Engineer: What surface of the target does the binder cover?

Analyst: The target is a bacterial transcriptional regulator. The binder, a 92-residue minibinder, covers a helical stretch that mixes greasy and polar side chains, plus a neighbouring loop. All structures and binding outcomes here are computed predictions, with no assay behind them.

Engineer: The target sequence is: MIQLTDIANALSDPNRVRLLAACLDGERCVCQLVELIDLSNASISKHLSMLKRAGLLESRKEGRWVHYRSPDAPTAMVSDAINFVKSHALNDEAILADVIKLKEIDAIEPCDLARMQREGCCVGKAMGNGQ

The starting binder is: SPEFLRGIEETERQVENYPPPHRENALRALARTREAYEKIKGTGTATAKRLRAEATRLAQEAAAQPDPDKQTILIINLLATALEMERELKSQ

Structure prediction before any mutation:
């Protein structure tokens, strides 16, 4: 049972707002979100769990890897919250900077990034290890 | 650049149907994008040329997008491109 306060609590942290916004235009793997936000994998995973519990993100497992996206069939209240973030992202310098940074991160194929994270490699095939 | 201007103007007309304050936020983003585009037209760097081309493609895509939720994502991407243009102008 998702309550208004669950949504408000989920959105009360700037990193959680950034994570929600990073998934507006498509599915993101945890490795991409860790690359975007300079926090530990554990911190990112905790934030994503809180957003998922509030209904603001959905997850999909692919083997050991988890992907996050906007919900397919949100309630009216969840939809309103996502639209609130979306409309105000147009005025948010941190969210807009994230959009620019995601262009660079998206240049790394999600499968390659997820595989490299599983193998313990750095993000991106070109980041010191080559293909 | 007639393609950019047509895309922006058509998107502006469509955005008029957005509820406030979404409408005002979107119109402001489009206006900022137009201003950045006009200012960068005189810049001959490879970065400036790429950014103008990207803005043109996004403006055309936004104008052609019938779903306001998806259209808003394209407008966010346009504004991000405008910020990159502003950075390029500042570095000149």
């Amino acid at each position: 049972m998702i309550q208004l306060t669950d949504i408000a609590n989920a959105l009360s942290d700037p990193n959680r707002v950034r994570l929600l916004a990073a998934c507006l235009d498509g599915e993101r793997c945890v490795c991409q979100l860790v690359e975007l936000i300079d926090l530990s994998n554990a911190s990112i995973s905790k934030h994503l769990s809180m957003l998922k519990r509030a209904g603001l993100l959905e997850s999909r497992k692919e083997g050991r890897w988890v992907h996050y996206r906007s919900p397919d069939a949100p309630t009216a209240m969840v939809s309103d919250a996502i639209n609130f973030v979306k409309s105000h992202a147009l005025n948010d310098e941190a969210i807009l900077a994230d959009v620019i940074k995601l262009k660079e991160i998206d240049a790394i194929e999600p499968c390659d990034l997820a595989r490299m994270q599983r193998e313990g490699c750095c993000v991106g095939k070109a980041m010191g290890n080559g293909q | 650049s007639p393609e950019f201007l047509r895309g922006i103007e058509e998107t502006e007309r469509q955005v008029e149907n957005y509820p406030p304050p979404h409408r005002e936020n979107a119109l402001r983003a489009l206006a900022r994008t137009r201003e950045a585009y006009e200012k960068i037209k005189g810049t001959g760097t490879a970065t400036a040329k790429r950014l103008r081309a990207e803005a043109t493609r996004l403006a055309q895509e936004a104008a052609a997008q019938p779903d306001p939720d998806k259209q808003t994502i394209l407008i966010i991407n346009l504004l991000a491109t405008a910020l990159e243009m502003e950075r390029e102008l500042k570095s000149q």

How do they meet?

Analyst: Binder helix 4 lies along target Lys86, Leu90, Leu96, Val99, Ile100 and Lys103, and reaches Asp25 in the loop. Helix 2 meets target Ser87, Leu90 and Asn91, while helix 3 reaches Lys103. Each mutant is compared with the working design, the best so far.

Engineer: Take Asp69Asn, in helix 4, where the aspartate only grazes target Asn83 and Lys86.

Analyst: The mutant ranks about the same and is not kept. Asn69 hydrogen-bonds to target Asn83 and makes a backbone hydrogen bond with Lys86, while Ile73 gains target Leu24. These additions may simply offset losing a negative charge near the lysine.

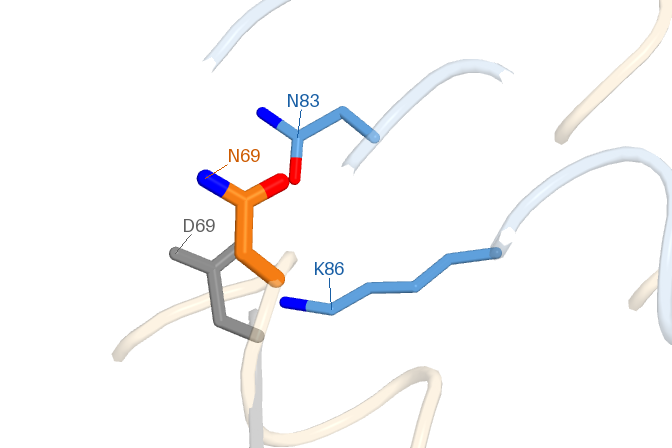
Asp69Asn beside target Asn83 and Lys86, with the old side chain gray, the new one orange and target residues blue. Each close-up shows one of several predicted models, with close polar atoms joined by dashes; only those that persist from model to model count as bonds in the text.

Engineer: What about Ile75Gly with Ala80Met? In helix 4, Ile75 rests against target Leu90 and Ala80 against Val99.

Analyst: That is a large predicted loss, with no reliable placement of the binder. Glycine removes a greasy contact and tends to loosen helices, while methionine may crowd Val99. Either could be responsible.

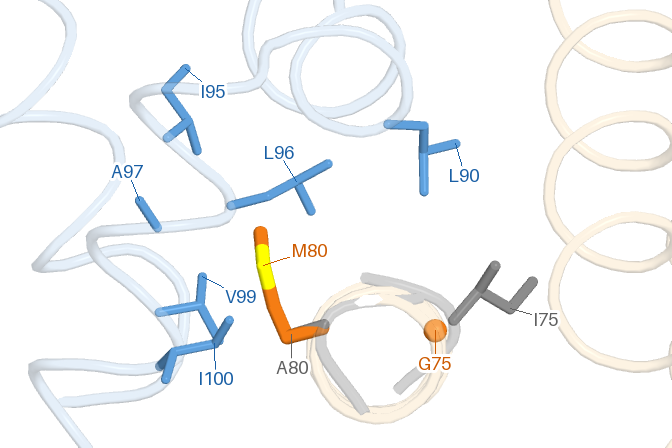
Ile75Gly and Ala80Met overlaid on the working design's pose, near target Leu90, Leu96 and Val99.

Engineer: Ile73, also in helix 4, sits against target Asp25 and Lys86. How does Ile73Arg fare?

Analyst: It ranks worse. Arginine touches target Leu24 and Asp25 and hydrogen-bonds to the Leu24 backbone, but brings positive charge close to Lys86. Binder Ile75 also loses Leu90. Repulsion and that lost packing may outweigh the gains, which include a salt bridge from Asp69 to Lys86.

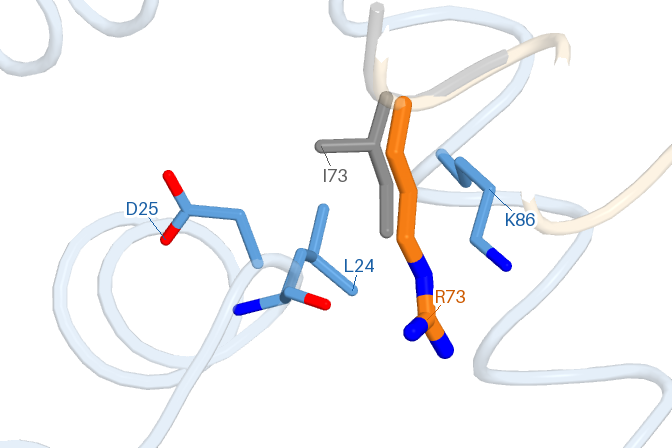
Ile73Arg among target Leu24, Asp25 and Lys86.

Engineer: And Ala29Met with Asp69Gln? Ala29, in helix 2, brushes target Leu90, and Asp69 lies at the edge of Asn83 and Lys86.

Analyst: The calculation strongly disfavors the pair and gives no dependable pose. Since position 69 tolerates asparagine, I suspect methionine crowding Leu90, though glutamine is not cleared.

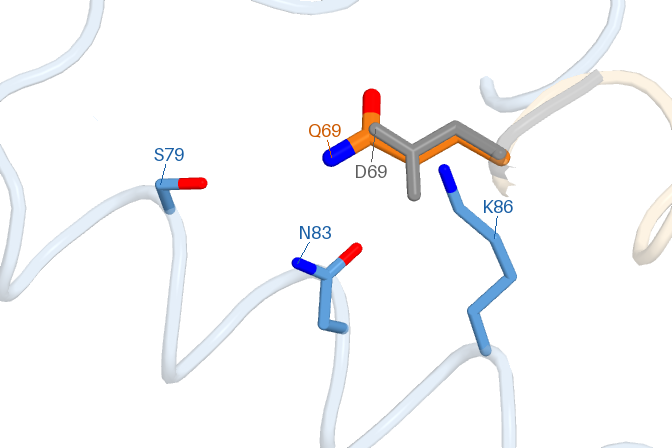
Asp69Gln overlaid on the working design's pose, near target Ser79, Asn83 and Lys86.

Engineer: Consider Leu79Lys with Ala80Leu. Leu79 lies against target Leu90 and Leu96, and Ala80 faces Val99.

Analyst: They are predicted to destabilize the complex severely, leaving its geometry uncertain. Lysine would put a charge between greasy residues, and leucine may be too big at position 80. Their effects cannot be separated.

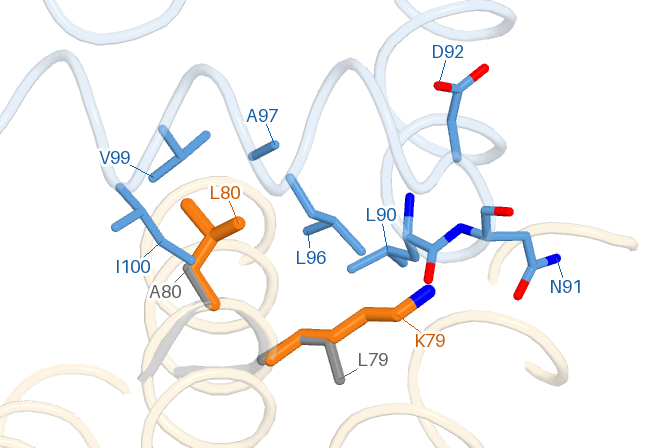
Leu79Lys and Ala80Leu overlaid on the working design's pose, near target Leu90, Leu96 and Val99.

Engineer: In helix 2, Ala26 skims target Leu90 and Arg28 hydrogen-bonds to Asn91. What do Ala26Gly and Arg28Trp do together?

Analyst: The mutant ranks far worse, and the binder finds no convincing position. Tryptophan replaces a flexible polar partner for Asn91 with a bulky ring, and glycine could weaken the helix.

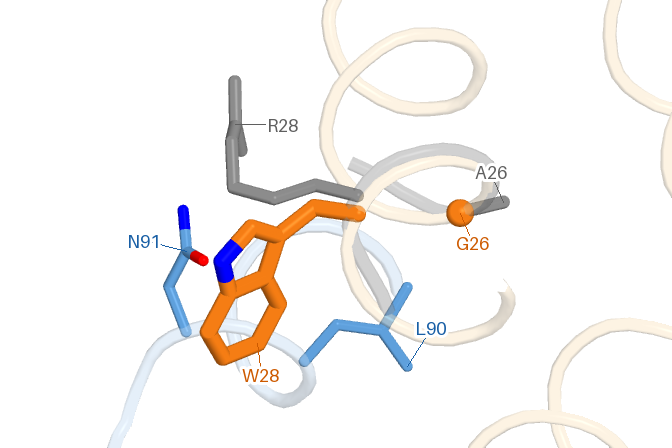
Ala26Gly and Arg28Trp near target Leu90 and Asn91.

Engineer: What about Ala80Gln alone, replacing the methyl group that meets target Val99?

Analyst: This single swap brings a large predicted loss and no trustworthy pose. Methionine, leucine and glutamine all appear in failing mutants here, which suggests the helix approaches Val99 too closely for a long side chain.

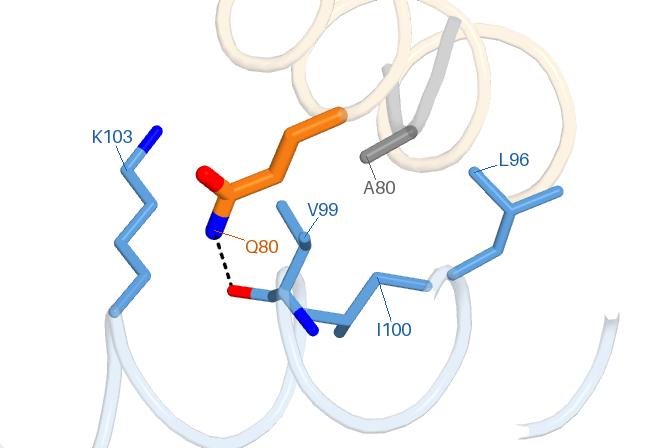
Ala80Gln near target Leu96, Val99, Ile100 and Lys103.

Engineer: Glu54, in helix 3, forms a salt bridge with target Lys103. What happens with Glu54Gln?

Analyst: The calculation disfavors it. Glutamine has nearly the same shape but hardly contacts Lys103, so the negative charge is probably what counts.

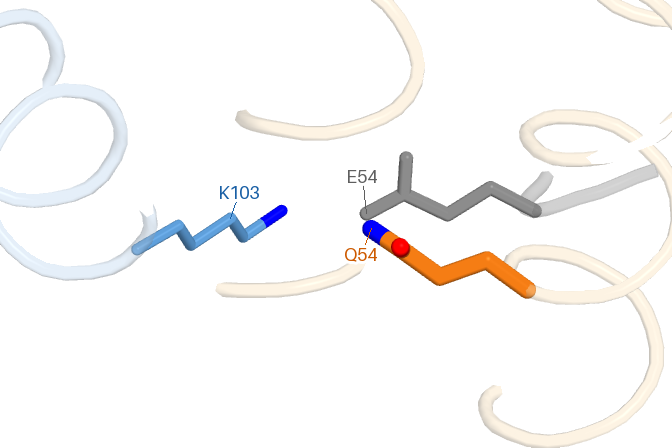
Glu54Gln beside target Lys103.

Engineer: Ile76, in helix 4, leans on target Leu90. How does Ile76Val compare?

Analyst: It comes out as a predicted loss. Valine still touches Leu90, so the contacts alone don't explain it. With one carbon fewer, it may fill the space less snugly.

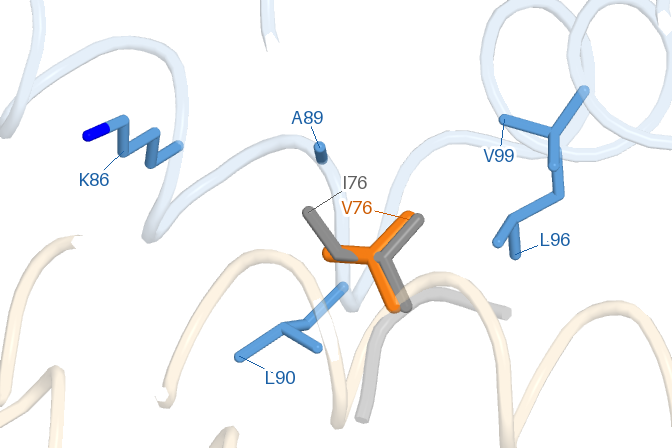
Ile76Val near target Ala89, Leu90 and Leu96.

Engineer: Take Leu83Ile with Glu84Asp, further along helix 4. Leu83 contacts target Leu96, while Glu84 lies against Ile100 and pairs with Lys103.

Analyst: The pair ranks far worse, with the binding arrangement unresolved. Both swaps look conservative, yet isoleucine branches nearer the backbone and aspartate has less reach. Either might spoil a close fit.

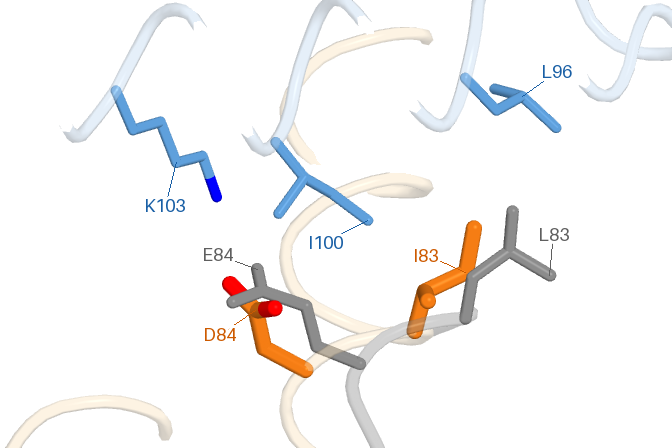
Leu83Ile and Glu84Asp near target Leu96, Ile100 and Lys103.

Engineer: And Pro2Ser with Asn77Gln? Pro2, in helix 1, has no lasting target contact. Asn77, in helix 4, only skirts target Asp25 and Val99.

Analyst: This mutant ranks better and becomes the working design. Gln77 hydrogen-bonds to Asp25 and Ile73 gains target Leu24, although Arg28 loses its bond to Asn91 and Ile75 leaves Leu90. Ser2 makes no steady contact, so glutamine's extra reach is the likelier cause, but neither swap is isolated.

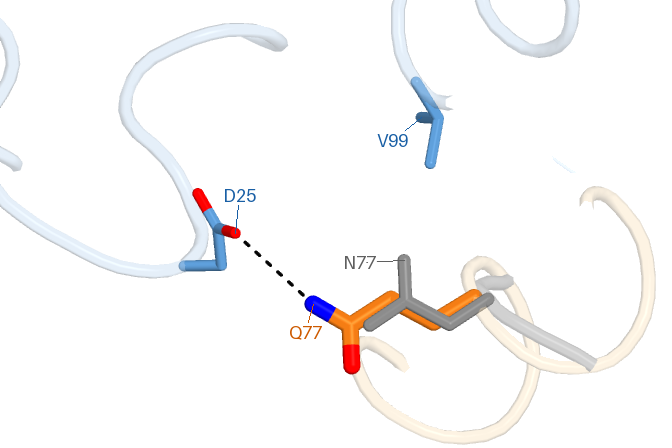
Asn77Gln near target Asp25 and Val99.

Engineer: What about Ile73Thr with Gln77Arg? Ile73 now touches target Leu24, Asp25 and Lys86, and Gln77 bonds to Asp25.

Analyst: The ranking is essentially unchanged, so the working design stays. Threonine keeps Leu24 and Asp25, while arginine only brushes Asp25 and Val99. Binder Asp69 gains a backbone hydrogen bond with target Lys86, perhaps compensating. The Gln77 bond evidently can be spared in this combination.

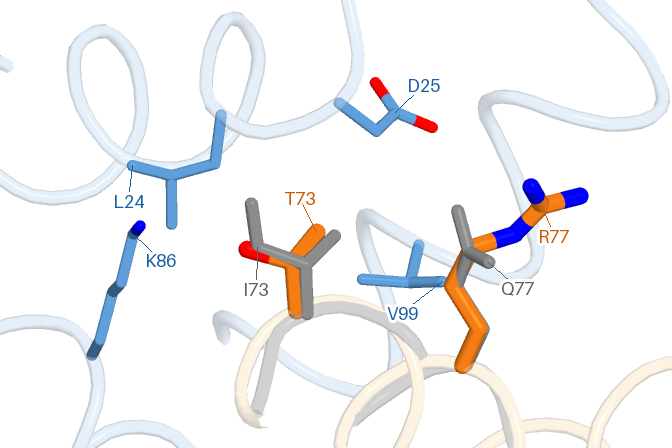
Ile73Thr and Gln77Arg near target Leu24, Asp25, Lys86 and Val99.

Engineer: Consider Arg28Asn with Ile73Tyr. Arg28 now just grazes target Asn91, and Ile73 spans Leu24, Asp25 and Lys86.

Analyst: They are strongly disfavored by the calculation. Asn28 has no stable contact, tyrosine retains only Asp25, and Gln77 loses its hydrogen bond, though Asp69 pairs with Lys86. The ring may fit poorly beside the loop, but the loss could also come from position 28.

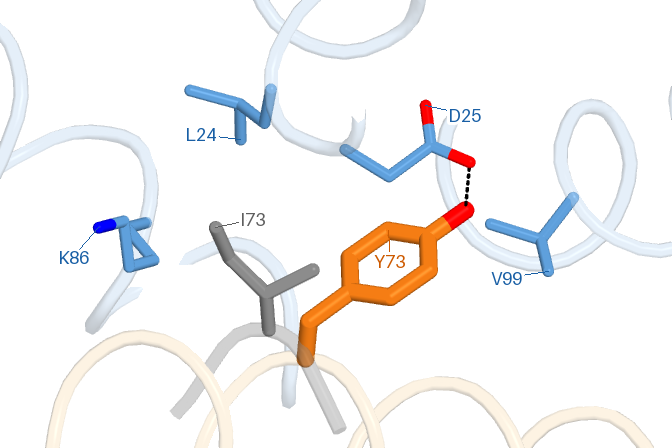
Ile73Tyr near target Leu24, Asp25, Lys86 and Val99.

Engineer: How does Leu79Phe do, where leucine meets target Leu90 and Leu96?

Analyst: It is predicted to stabilize the complex and is carried forward. Phenylalanine keeps both leucines, and binder Ala29 and Ile75 now settle against Leu90, while Ile73 loses Lys86. The benefit may come from better packing around Leu90 as a whole.

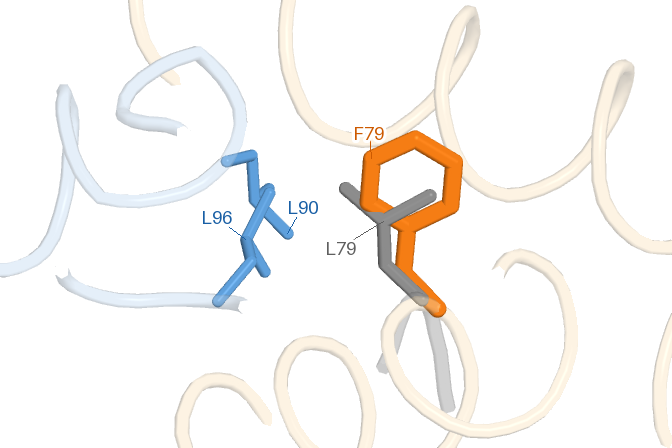
Leu79Phe beside target Leu90 and Leu96.

Engineer: Asn25, in binder helix 2, hydrogen-bonds to target Asn91 and the backbone of Ser87. What about Asn25Arg?

Analyst: The predicted loss is large. Arginine bonds to Ser87 and touches Leu90, but the Asn91 bond goes, the binder shifts, and Ala29 and Ile75 come away from Leu90. A short amide probably bridges these polar partners at a spacing that arginine cannot match.

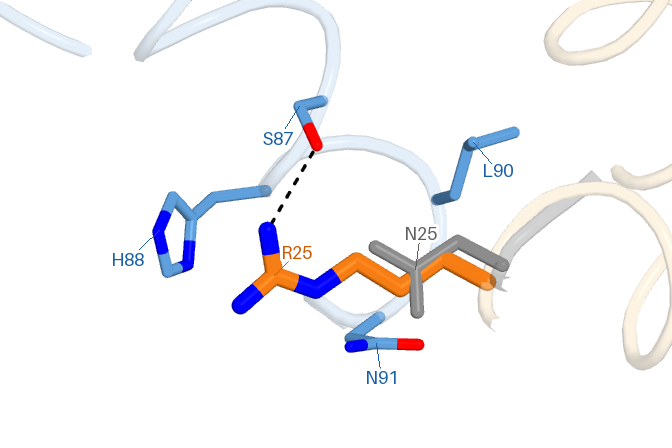
Asn25Arg near target Ser87, His88, Leu90 and Asn91.

Engineer: Take Asp69Asn with Phe79Ala. Asp69 lightly touches target Asn83 and Lys86, and Phe79 contacts Leu90 and Leu96.

Analyst: The calculation favors this mutant, making it the working design. Asn69 remains peripheral and Ala79 keeps only Leu96. Binder His22 and Asn25 gain hydrogen bonds to target Ser87, and Asn25 trades its earlier Asn91 bond for a backbone one. Less bulk may let helix 2 settle differently. Asp69Asn alone was neutral, but in an earlier design, so the credit is uncertain.

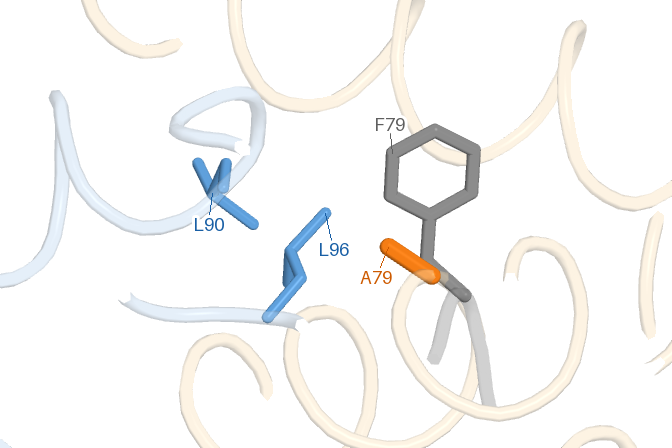
Phe79Ala beside target Leu90 and Leu96.

Engineer: And Ala26Gly by itself, at the fringe of target Leu90?

Analyst: The prediction hardly moves, and the swap is not kept. Glycine stays marginal to Leu90, while His22 loses its Ser87 hydrogen bond and gains target Asn83. This tolerance points to tryptophan as the problem in the Ala26Gly and Arg28Trp mutant, although the background differs.

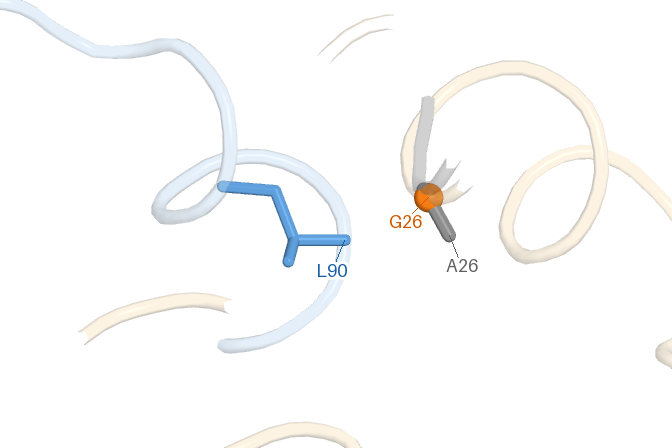
Ala26Gly near target Leu90.

Engineer: What about Ala29Tyr with Glu84Gly? Ala29 sits against target Leu90, and Glu84 meets Ile100 and Lys103.

Analyst: The mutant ranks far worse, without a credible docked structure. Tyrosine may crowd Leu90, while glycine removes both packing and a salt bridge. Either could suffice.

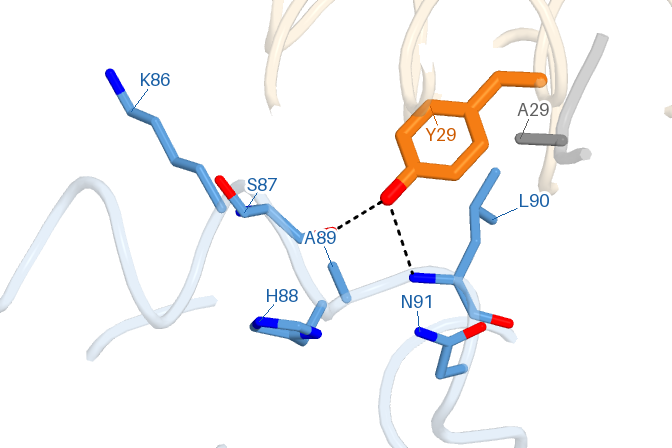
Ala29Tyr near target Ser87, Leu90 and Asn91.

Engineer: Which design is best overall?

Analyst: The one carrying Pro2Ser, Asp69Asn, Asn77Gln and Leu79Ala. It ranks far better than the start, and its interface is predicted with confidence. Its sequence is: SSEFLRGIEETERQVENYPPPHRENALRALARTREAYEKIKGTGTATAKRLRAEATRLAQEAAAQPDPNKQTILIIQLAATALEMERELKSQ

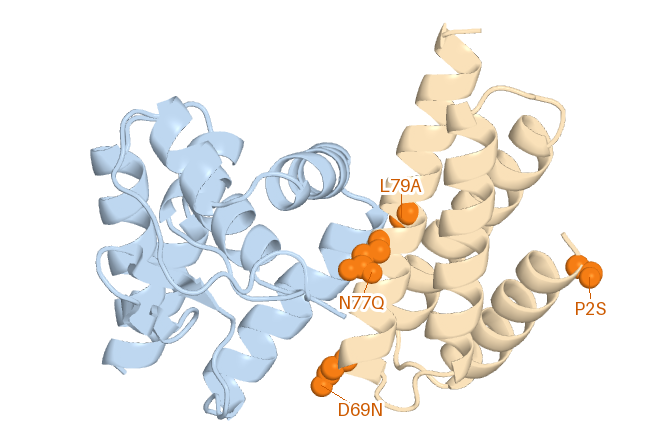
The final complex, with the target pale blue, the binder pale orange and side chains that differ from the start as orange spheres.

Engineer: So what does this target want from a binder?

Analyst: The predictions favor a close-fitting greasy face on helix 4: Ile75 and Ile76 against target Leu90, a small Ala80 against Val99, and Leu83 against Leu96, Ala97 and Ile100. Position 79 accepts phenylalanine or, alongside Asn69, alanine, so bulk is not required there. Ile73 suits the target loop, with Gln77 nearby.

Around that face, they favor Glu54 and Glu84 pairing with target Lys103. On helix 2, His22 and a short, polar Asn25 bond to Ser87, Asn25 also reaches Asn91, Ala29 meets Leu90, and Arg32 pairs with Glu93.

The clearest things to avoid are a long side chain at position 80, arginine at 25 or 73, shortening Ile76 and neutralizing Glu54. Bulk at 28 or 29, charge at 79 and shortening Glu84 also look unfavorable, though that evidence comes only from paired swaps.